# Side-chain changes in a nanobody against an archaeal SUI1 homolog

The target was the archaeal protein translation factor SUI1 homolog: MSVDICSVCNLPKDLCVCKAIEREGAVHRIKISRTKAKFNKYVTVVDGIEKSQIKEIYKALKRKLACGGAIKDGSIVLQGDHKKKVKDILIALGYKKDIIEEVD

The starting binder was a nanobody (VHH), numbered sequentially along its chain: QVQLQESGGGLVQPGGSLRLSCAASGSTDGIIAMGWYRQVPGKERELVATIYLNGRELFADSARGRFTISRGNAKNTVYLQMNNLKPEDTAVYYCWSADIDDLSEKTWGQGTQVTVSS

The predicted pose of the binder on its target:
């Protein structure tokens, strides 16, 4: 009793399109944005850092930027307008340029 | 200051394996990458492998498929596992580190000799 069934999507393998879907959905991007906080001060928000790495990446960002911040809801929040500098620092930490997106 | 200490070099026959270790001490909080270069006498140092803070790994073409790089639990130690060694892998292997506060300069260890000879 055997029909080749894809273990991911449960379709017969001759009908399976998971490889195409995985390539479109497998891109893990980092997004860098800024927004105004209270008293017209900017914060910089970094989304997309994996949970296993976020504490180390946050510590490195704070050290290089000499700023305060926090980790909130799986994102790094940094005091100040650092959007361009954060991208350069992330590249030095090992992230490829093409997975880093500056928003706005 | 960061100080790097290599270990694990030695004499091995072709086809053999060695595991190199590099321990960083001192002001290690700023380290964002560690890796290995090697040097044959009379030639320039060449990249072997790098591991970044985010875990990304890079290898020279000569090392790809035969060598692996990893960090220890405390992340101040890096390892180079070298398999299927060939005579052309004979060199002094240097550990290096990069610091976020000075990206233009690497810190280097003193080197460990690897000799692959029948």
């Amino acid at each position: 009793m055997s029909v080749d069934i894809c273990s991911v999507c449960n379709l017969p393998k001759d009908l399976c399109v998971c490889k195409a879907i995985e390539r479109e959905g497998a891109v893990h991007r980092i997004k860098i944005s800024r927004t105004k906080a209270k008293f017209n001060k900017y914060v910089t928000v970094v989304d997309g850092i994996e949970k296993s790495q976020i504490k180390e990446i946050y510590k490195a960002l704070k050290r290089k930027l000499a700023c305060g911040g926090a980790i909130k809801d799986g994102s790094i929040v940094l005091q100040g307008d650092h959007k361009k500098k954060v991208k350069d620092i992330l590249i030095a930490l090992g992230y490829k340029k093409d997975i880093i997106e500056e928003v706005d | 200051q960061v100080q790097l200490q290599e270990s694990g070099g030695g004499l091995v026959q072709p086809g053999g394996s060695l595991r190199l270790s590099c321990a960083a001490s001192g002001s290690t909080d700023g380290i964002i990458a560690m890796g290995w270069y090697r040097q044959v006498p009379g030639k320039e140092r060449e990249l072997v492998a790098t591991i970044y803070l985010n875990g990304r790994e890079l290898f020279a073409d000569s090392a790809r498929g035969r060598f692996t790089i990893s960090r220890g639990n405390a992340k101040n130690t890096v390892y180079l596992q070298m398999n299927n060694l060939k005579p052309e892998d004979t060199a002094v292997y240097y550990c290096w580190s990069a610091d976020i506060d000075d990206l233009s300069e690497k810190t280097w260890g003193q080197g460990t000799q690897v000799t692959v000879s029948s």

The site on the target comprised helical residues Q53, E56, I57, A60, R63, K64, I89, A92 and L93, and loop residues G94, Y95 and K96. The binder's CDR1 lay against target A92 and L93, CDR2 reached from Q53 to K96, and CDR3 met A60, R63, K64 and A92. Framework K75 formed a salt bridge with target E56.

All structures and binding effects described here came from a prediction model, not from experiments. Each variant was built on and compared with the incumbent, the best design so far, which was replaced only when a variant ranked higher.

## I100R

I100R, in CDR3, produced a large predicted loss. The isoleucine had packed against target A60, R63 and K64, with a backbone hydrogen bond to K64. The variant could not be docked with confidence. A plausible reason is that arginine brought positive charge beside two basic residues whose aliphatic stems suited a hydrophobic partner.

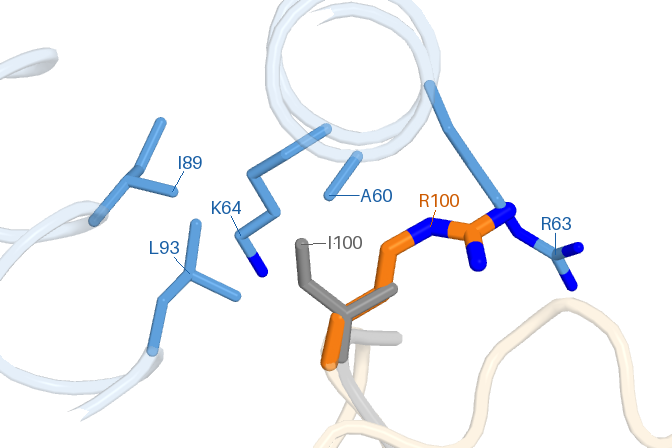
I100R near target A60, R63 and K64, with the old side chain gray, the new one orange and target residues blue. In every panel, a dashed line is a polar contact in that particular model; the text counts only contacts that most of the models share.

## N54E

N54E, in CDR2, ranked far lower. The asparagine had made backbone hydrogen bonds with target Q53 and L93, hydrogen-bonded to the G94 backbone, and rested against G94 and Y95. No reliable pose emerged with glutamate. This close fit probably depended on a short amide that can donate hydrogen bonds, which a longer carboxylate cannot imitate.

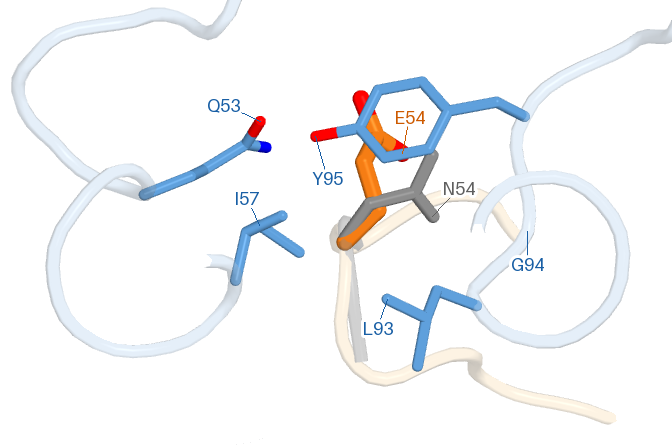
N54E beside target Q53, L93, G94 and Y95.

## D29K, G30Y and L53K

Together, D29K and G30Y in CDR1 and L53K in CDR2 were predicted to destabilize the complex severely. Binder D29 and G30 had only grazed target R63, whereas L53 had packed against target E56, I57 and L93. The new pose was uncertain. Lysine may have suited neither the basic patch nor the leucine's largely hydrophobic seat, but the changes were not separated.

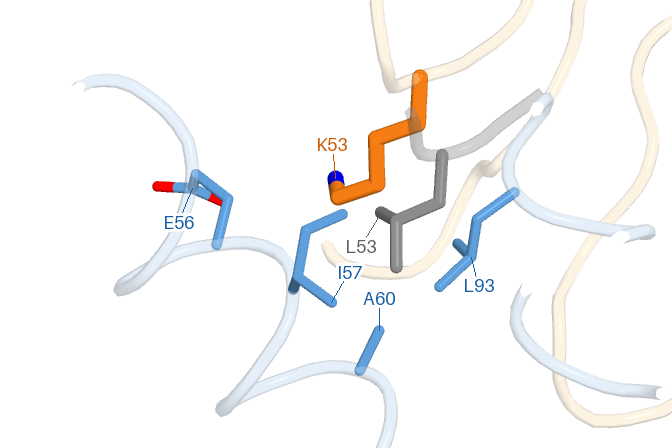
L53K among target E56, I57, A60 and L93.

## N54D and L103K

Pairing N54D with L103K in CDR3 gave a large predicted loss. No dependable pose was found. Aspartate kept the size of binder N54 but lacked its side-chain hydrogen-bond donor, while lysine put a charge where L103 had touched target A92. Either could have been responsible.

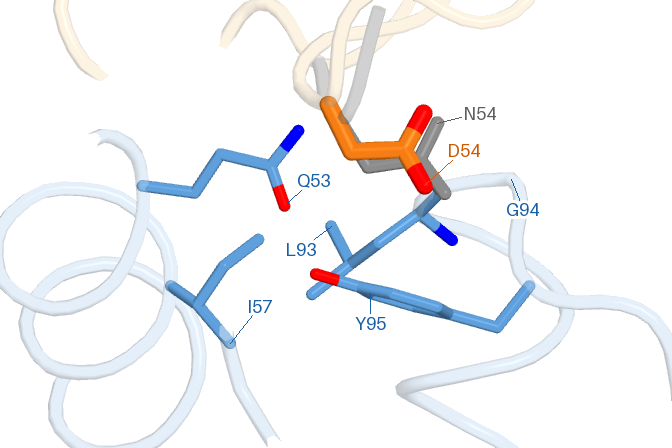
N54D near target Q53, L93, G94 and Y95.

## I32L, Y52F and D99I

The variant carrying I32L, Y52F and D99I, one change in each CDR, ranked much lower. Binder I32 had rested on target A92 and L93, Y52 on L93 and G94, and D99 had brushed R63. Two of the changes looked conservative, yet the model could not settle on a placement, leaving the cause open.

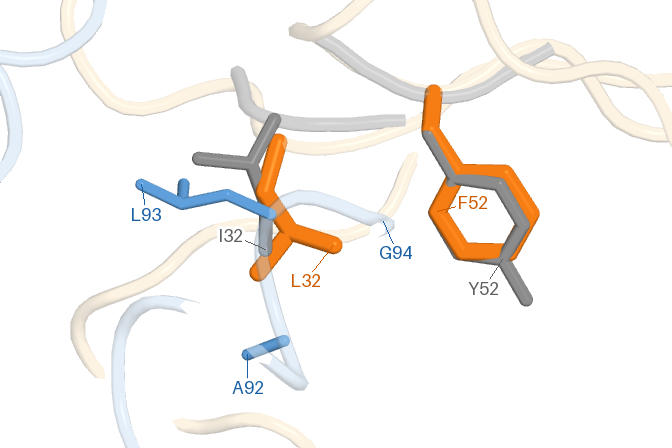
Y52F and I32L by target A92, L93 and G94.

## I32L

I32L alone was predicted to destabilize the complex greatly. Leucine kept target A92 but exchanged L93 for L15. New contacts, a hydrogen bond from binder Y52 to the target L15 backbone and a salt bridge from binder K106 to target D14, did not compensate. Since leucine and isoleucine are isomers, shape probably mattered here beyond hydrophobicity.

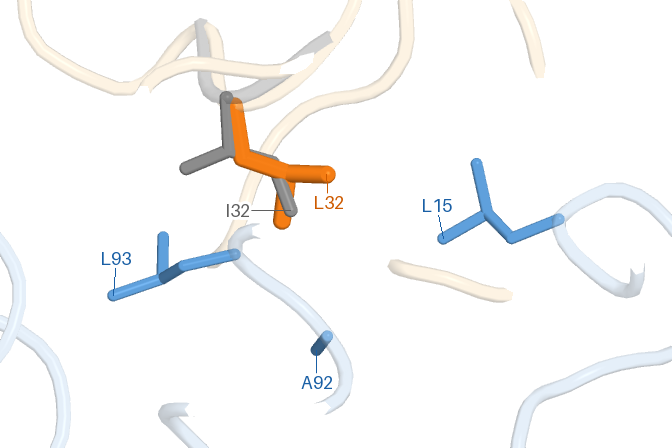
I32L with target L15, A92 and L93.

## D29E, N54M and G55T

D29E, N54M and G55T brought a steep predicted loss. Methionine lay against target E56, giving up the asparagine's hydrogen bonds, while threonine gained one to target Q53. Binder E29 remained peripheral. The pose shifted, taking binder I32 off target A92 and L93 and bringing Y37, L47 and T50 to target D14. Losing the N54 network may have let the binder slide.

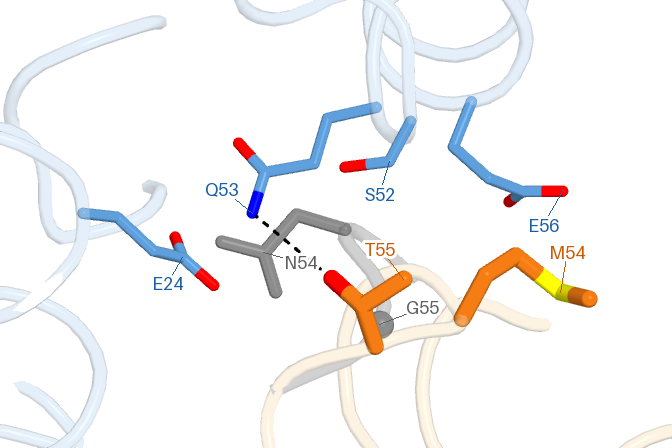
N54M and G55T near target S52, Q53 and E56.

## L53W, N54I and R56V

With L53W, N54I and R56V in CDR2, the design ranked lower. Tryptophan only skimmed target E56, losing the leucine's packing. Isoleucine retained contact with target Q53, G94 and Y95, but not the hydrogen bonds to L93 and G94. Valine met target V17 instead of G94 and K96. The binder shifted, and its I100 left target A60 and R63, suggesting that added hydrophobicity could not replace the original fit.

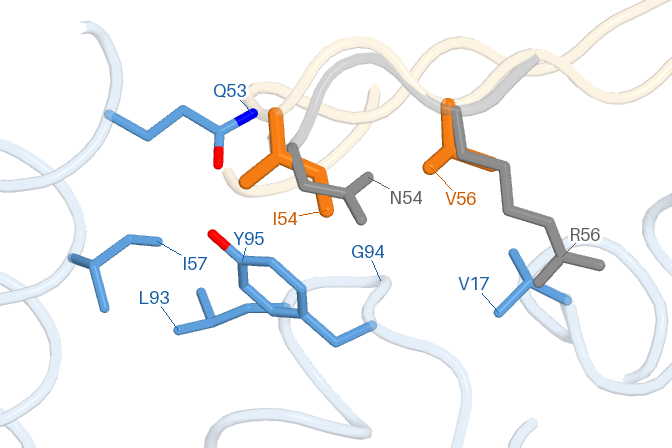
N54I and R56V with target V17, Q53, G94 and Y95.

## I32V and N54P

A large predicted loss followed I32V and N54P, and the pose was left unresolved. Valine shortened the side chain that had reached target A92 and L93. Proline removed both the side-chain amide and the backbone NH at binder position 54. Either might have disrupted the fit.

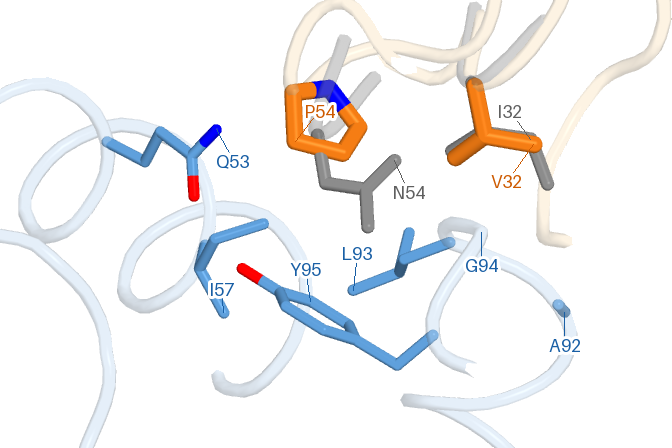
N54P and I32V near target Q53, A92, L93 and G94.

## G30A, Y52R and D101V

G30A, Y52R and D101V ranked below the incumbent. Alanine, like glycine, scarcely met target R63. Arginine preserved the tyrosine's packing and added hydrogen bonds to the target L15 and A92 backbones. Valine made a backbone hydrogen bond to target K64 but gave up the aspartate's salt bridge with R63, and binder I100 lost target A60. These CDR3 losses may have outweighed the new bonds.

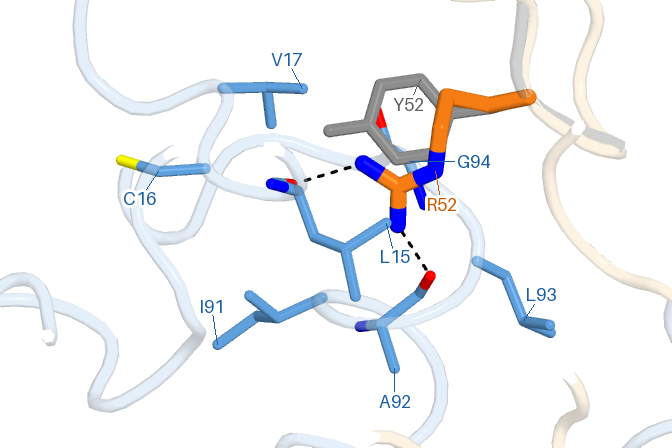
Y52R beside target L15, A92, L93 and G94.

## I32D and R56V

I32D with R56V was predicted to be strongly destabilizing. No trustworthy pose remained. Aspartate would have faced the nonpolar target A92 and L93, and valine was probably too short to follow arginine along target G94 and K96.

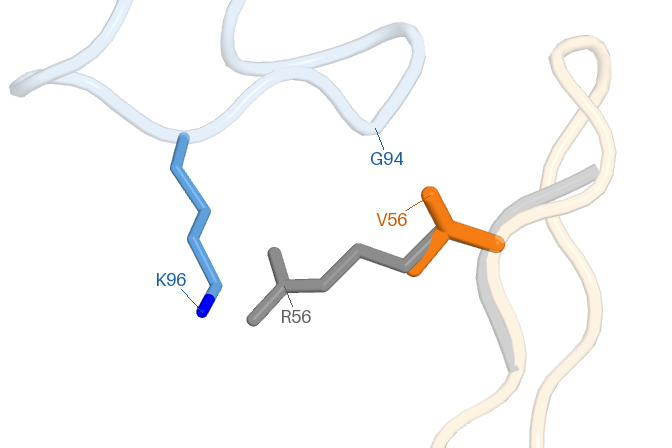
R56V next to target G94 and K96.

## D29N, G30A and I32G

The CDR1 changes D29N, G30A and I32G ranked far lower. Binder positions 29 and 30 stayed marginal, while glycine kept only a trace of contact with target A92 and L93. Binder L53 lost target I57, and I100 lost A60 and R63, despite new contacts elsewhere with target D14 and L15. The isoleucine may have helped to seat the other loops.

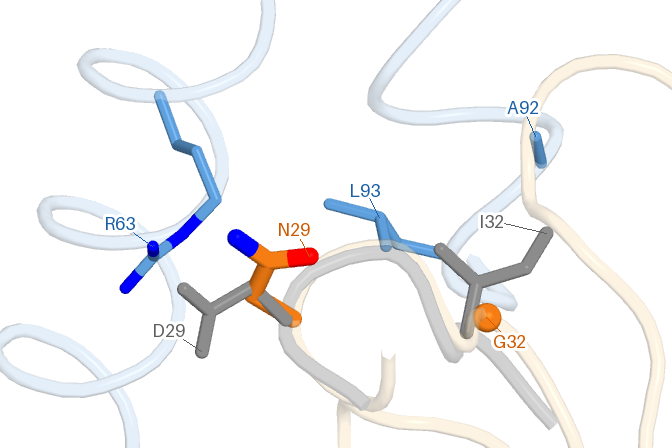
I32G and D29N with target R63, A92 and L93.

## A98I, S104K and E105K

A98I, S104K and E105K, all in CDR3, gave a predicted gain and became part of the incumbent. None of the old residues had touched the target consistently. Isoleucine now packed against target L15, while both lysines stayed clear. The added hydrophobic contact may have helped, though the altered charge could also have contributed.

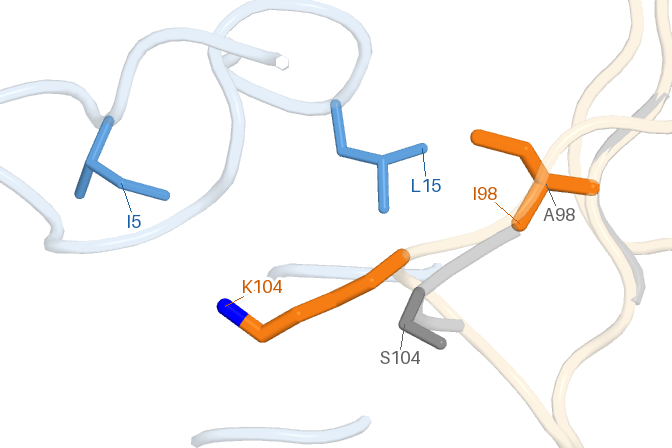
A98I and S104K with target I5 and L15.

## D29Y, Y52I and L103V

D29Y, Y52I and L103V caused a large predicted loss. In the new incumbent, binder Y52 had spanned target L15, V17, L93 and G94 and hydrogen-bonded to the L15 backbone. Binder L103 had touched target L15 and A92, and D29 had grazed R63. The variant's placement was unreliable, perhaps because the smaller residues at 52 and 103 could not bridge these surfaces.

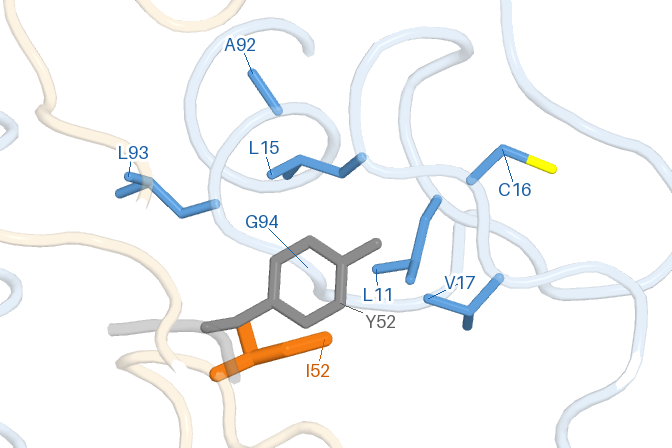
Y52I among target L15, V17, L93 and G94.

## D99T

D99T left the ranking essentially unchanged and was not kept. Threonine lost the aspartate's glancing contact with target R63, which had apparently contributed little.

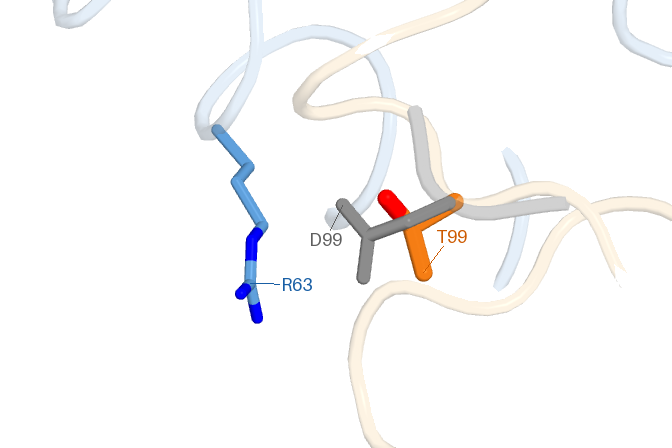
D99T near target R63.

## D29S and E57Q

D29S with E57Q ranked level with the incumbent, which stayed in place. Serine turned a faint contact with target R63 into a hydrogen bond, and glutamine lost a faint one with target I21. Both binder positions seemed tolerant of these small polar changes, unless their effects cancelled.

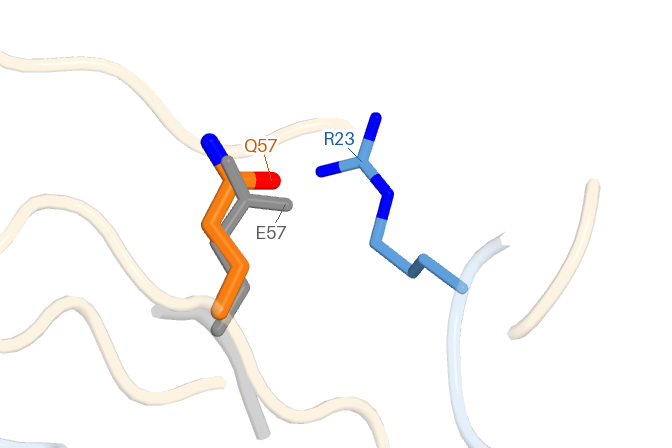
E57Q near target R23.

## A33S and L58A

A33S in CDR1 and L58A in CDR2 were predicted to stabilize the complex, and both were carried forward. Binder A33 had brushed target L15, and L58 had packed against target A20. Neither replacement made a lasting contact, so the contacts did not explain the result.

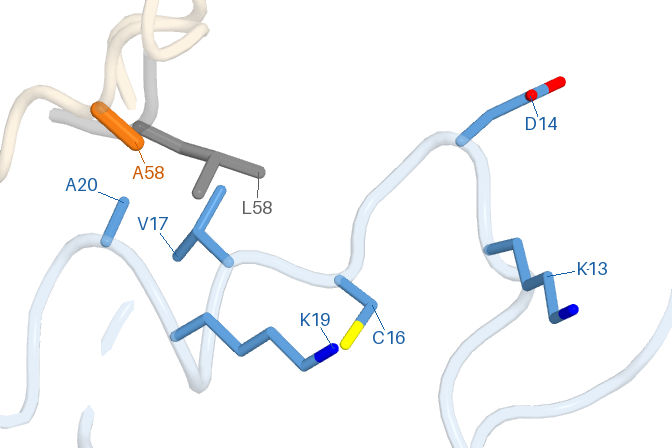
L58A near target V17, K19 and A20.

## A58E

A58E ranked higher and became the incumbent. Neither alanine nor glutamate engaged the target steadily. Longer-range attraction to basic target residues was conceivable, but no contact accounted for the predicted gain.

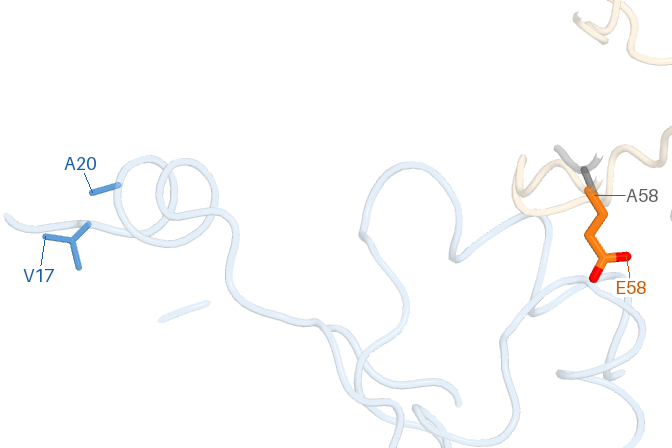
A58E near target V17 and A20.

## I32M and D101N

I32M and D101N together produced a large predicted loss. Methionine held target L93 but lost A92. Asparagine gave up the salt bridge with target R63 and merely brushed K64. Binder N54 gained packing on target L93, but this apparently could not offset a poorer fit and a missing charge pair.

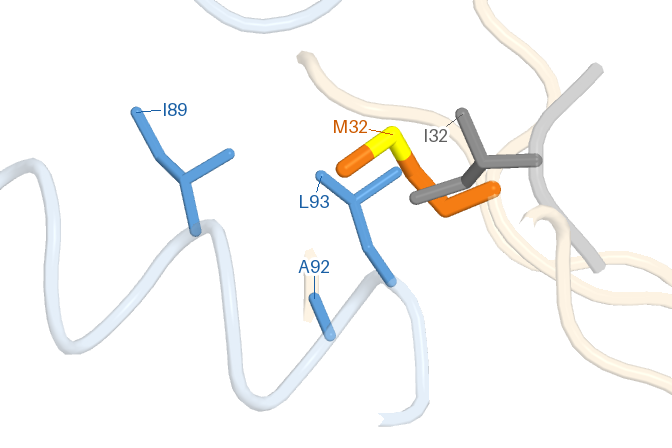
I32M beside target I89, A92 and L93.

## The final design

The best design overall carried A33S, L58E, A98I, S104K and E105K: QVQLQESGGGLVQPGGSLRLSCAASGSTDGIISMGWYRQVPGKERELVATIYLNGREEFADSARGRFTISRGNAKNTVYLQMNNLKPEDTAVYYCWSIDIDDLKKKTWGQGTQVTVSS

It ranked far higher than the start, with a confidently predicted interface. Every original interface residue was retained, and binder D29 now formed a salt bridge with target R63. None of the changed residues was among the final contacts, not even I98, so their benefit may have been indirect.

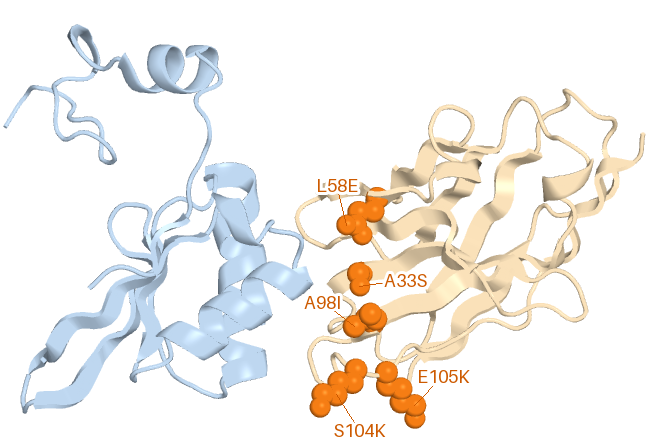
The final complex, with the target pale blue, the binder pale orange and the changed side chains as orange spheres.

## What this target wants

The predictions favored isoleucine at binder position 32 against target A92 and L93, asparagine at 54 along the target backbone at Q53, L93 and G94, and a hydrophobic isoleucine at 100 against target R63 and K64. Single changes at each gave large predicted losses.

Evidence from combined changes also favored keeping binder Y52 and L53 packed around target L93, the long R56 along G94 and K96, L103 against A92, and an acidic D101 paired with R63. Binder K75 paired with target E56 but was never varied.

The predictions argued against reshaping I32, replacing N54 or placing arginine at 100. They favored preserving this core and varying its surroundings, where the higher-ranking variants introduced S33, E58, I98, K104 and K105.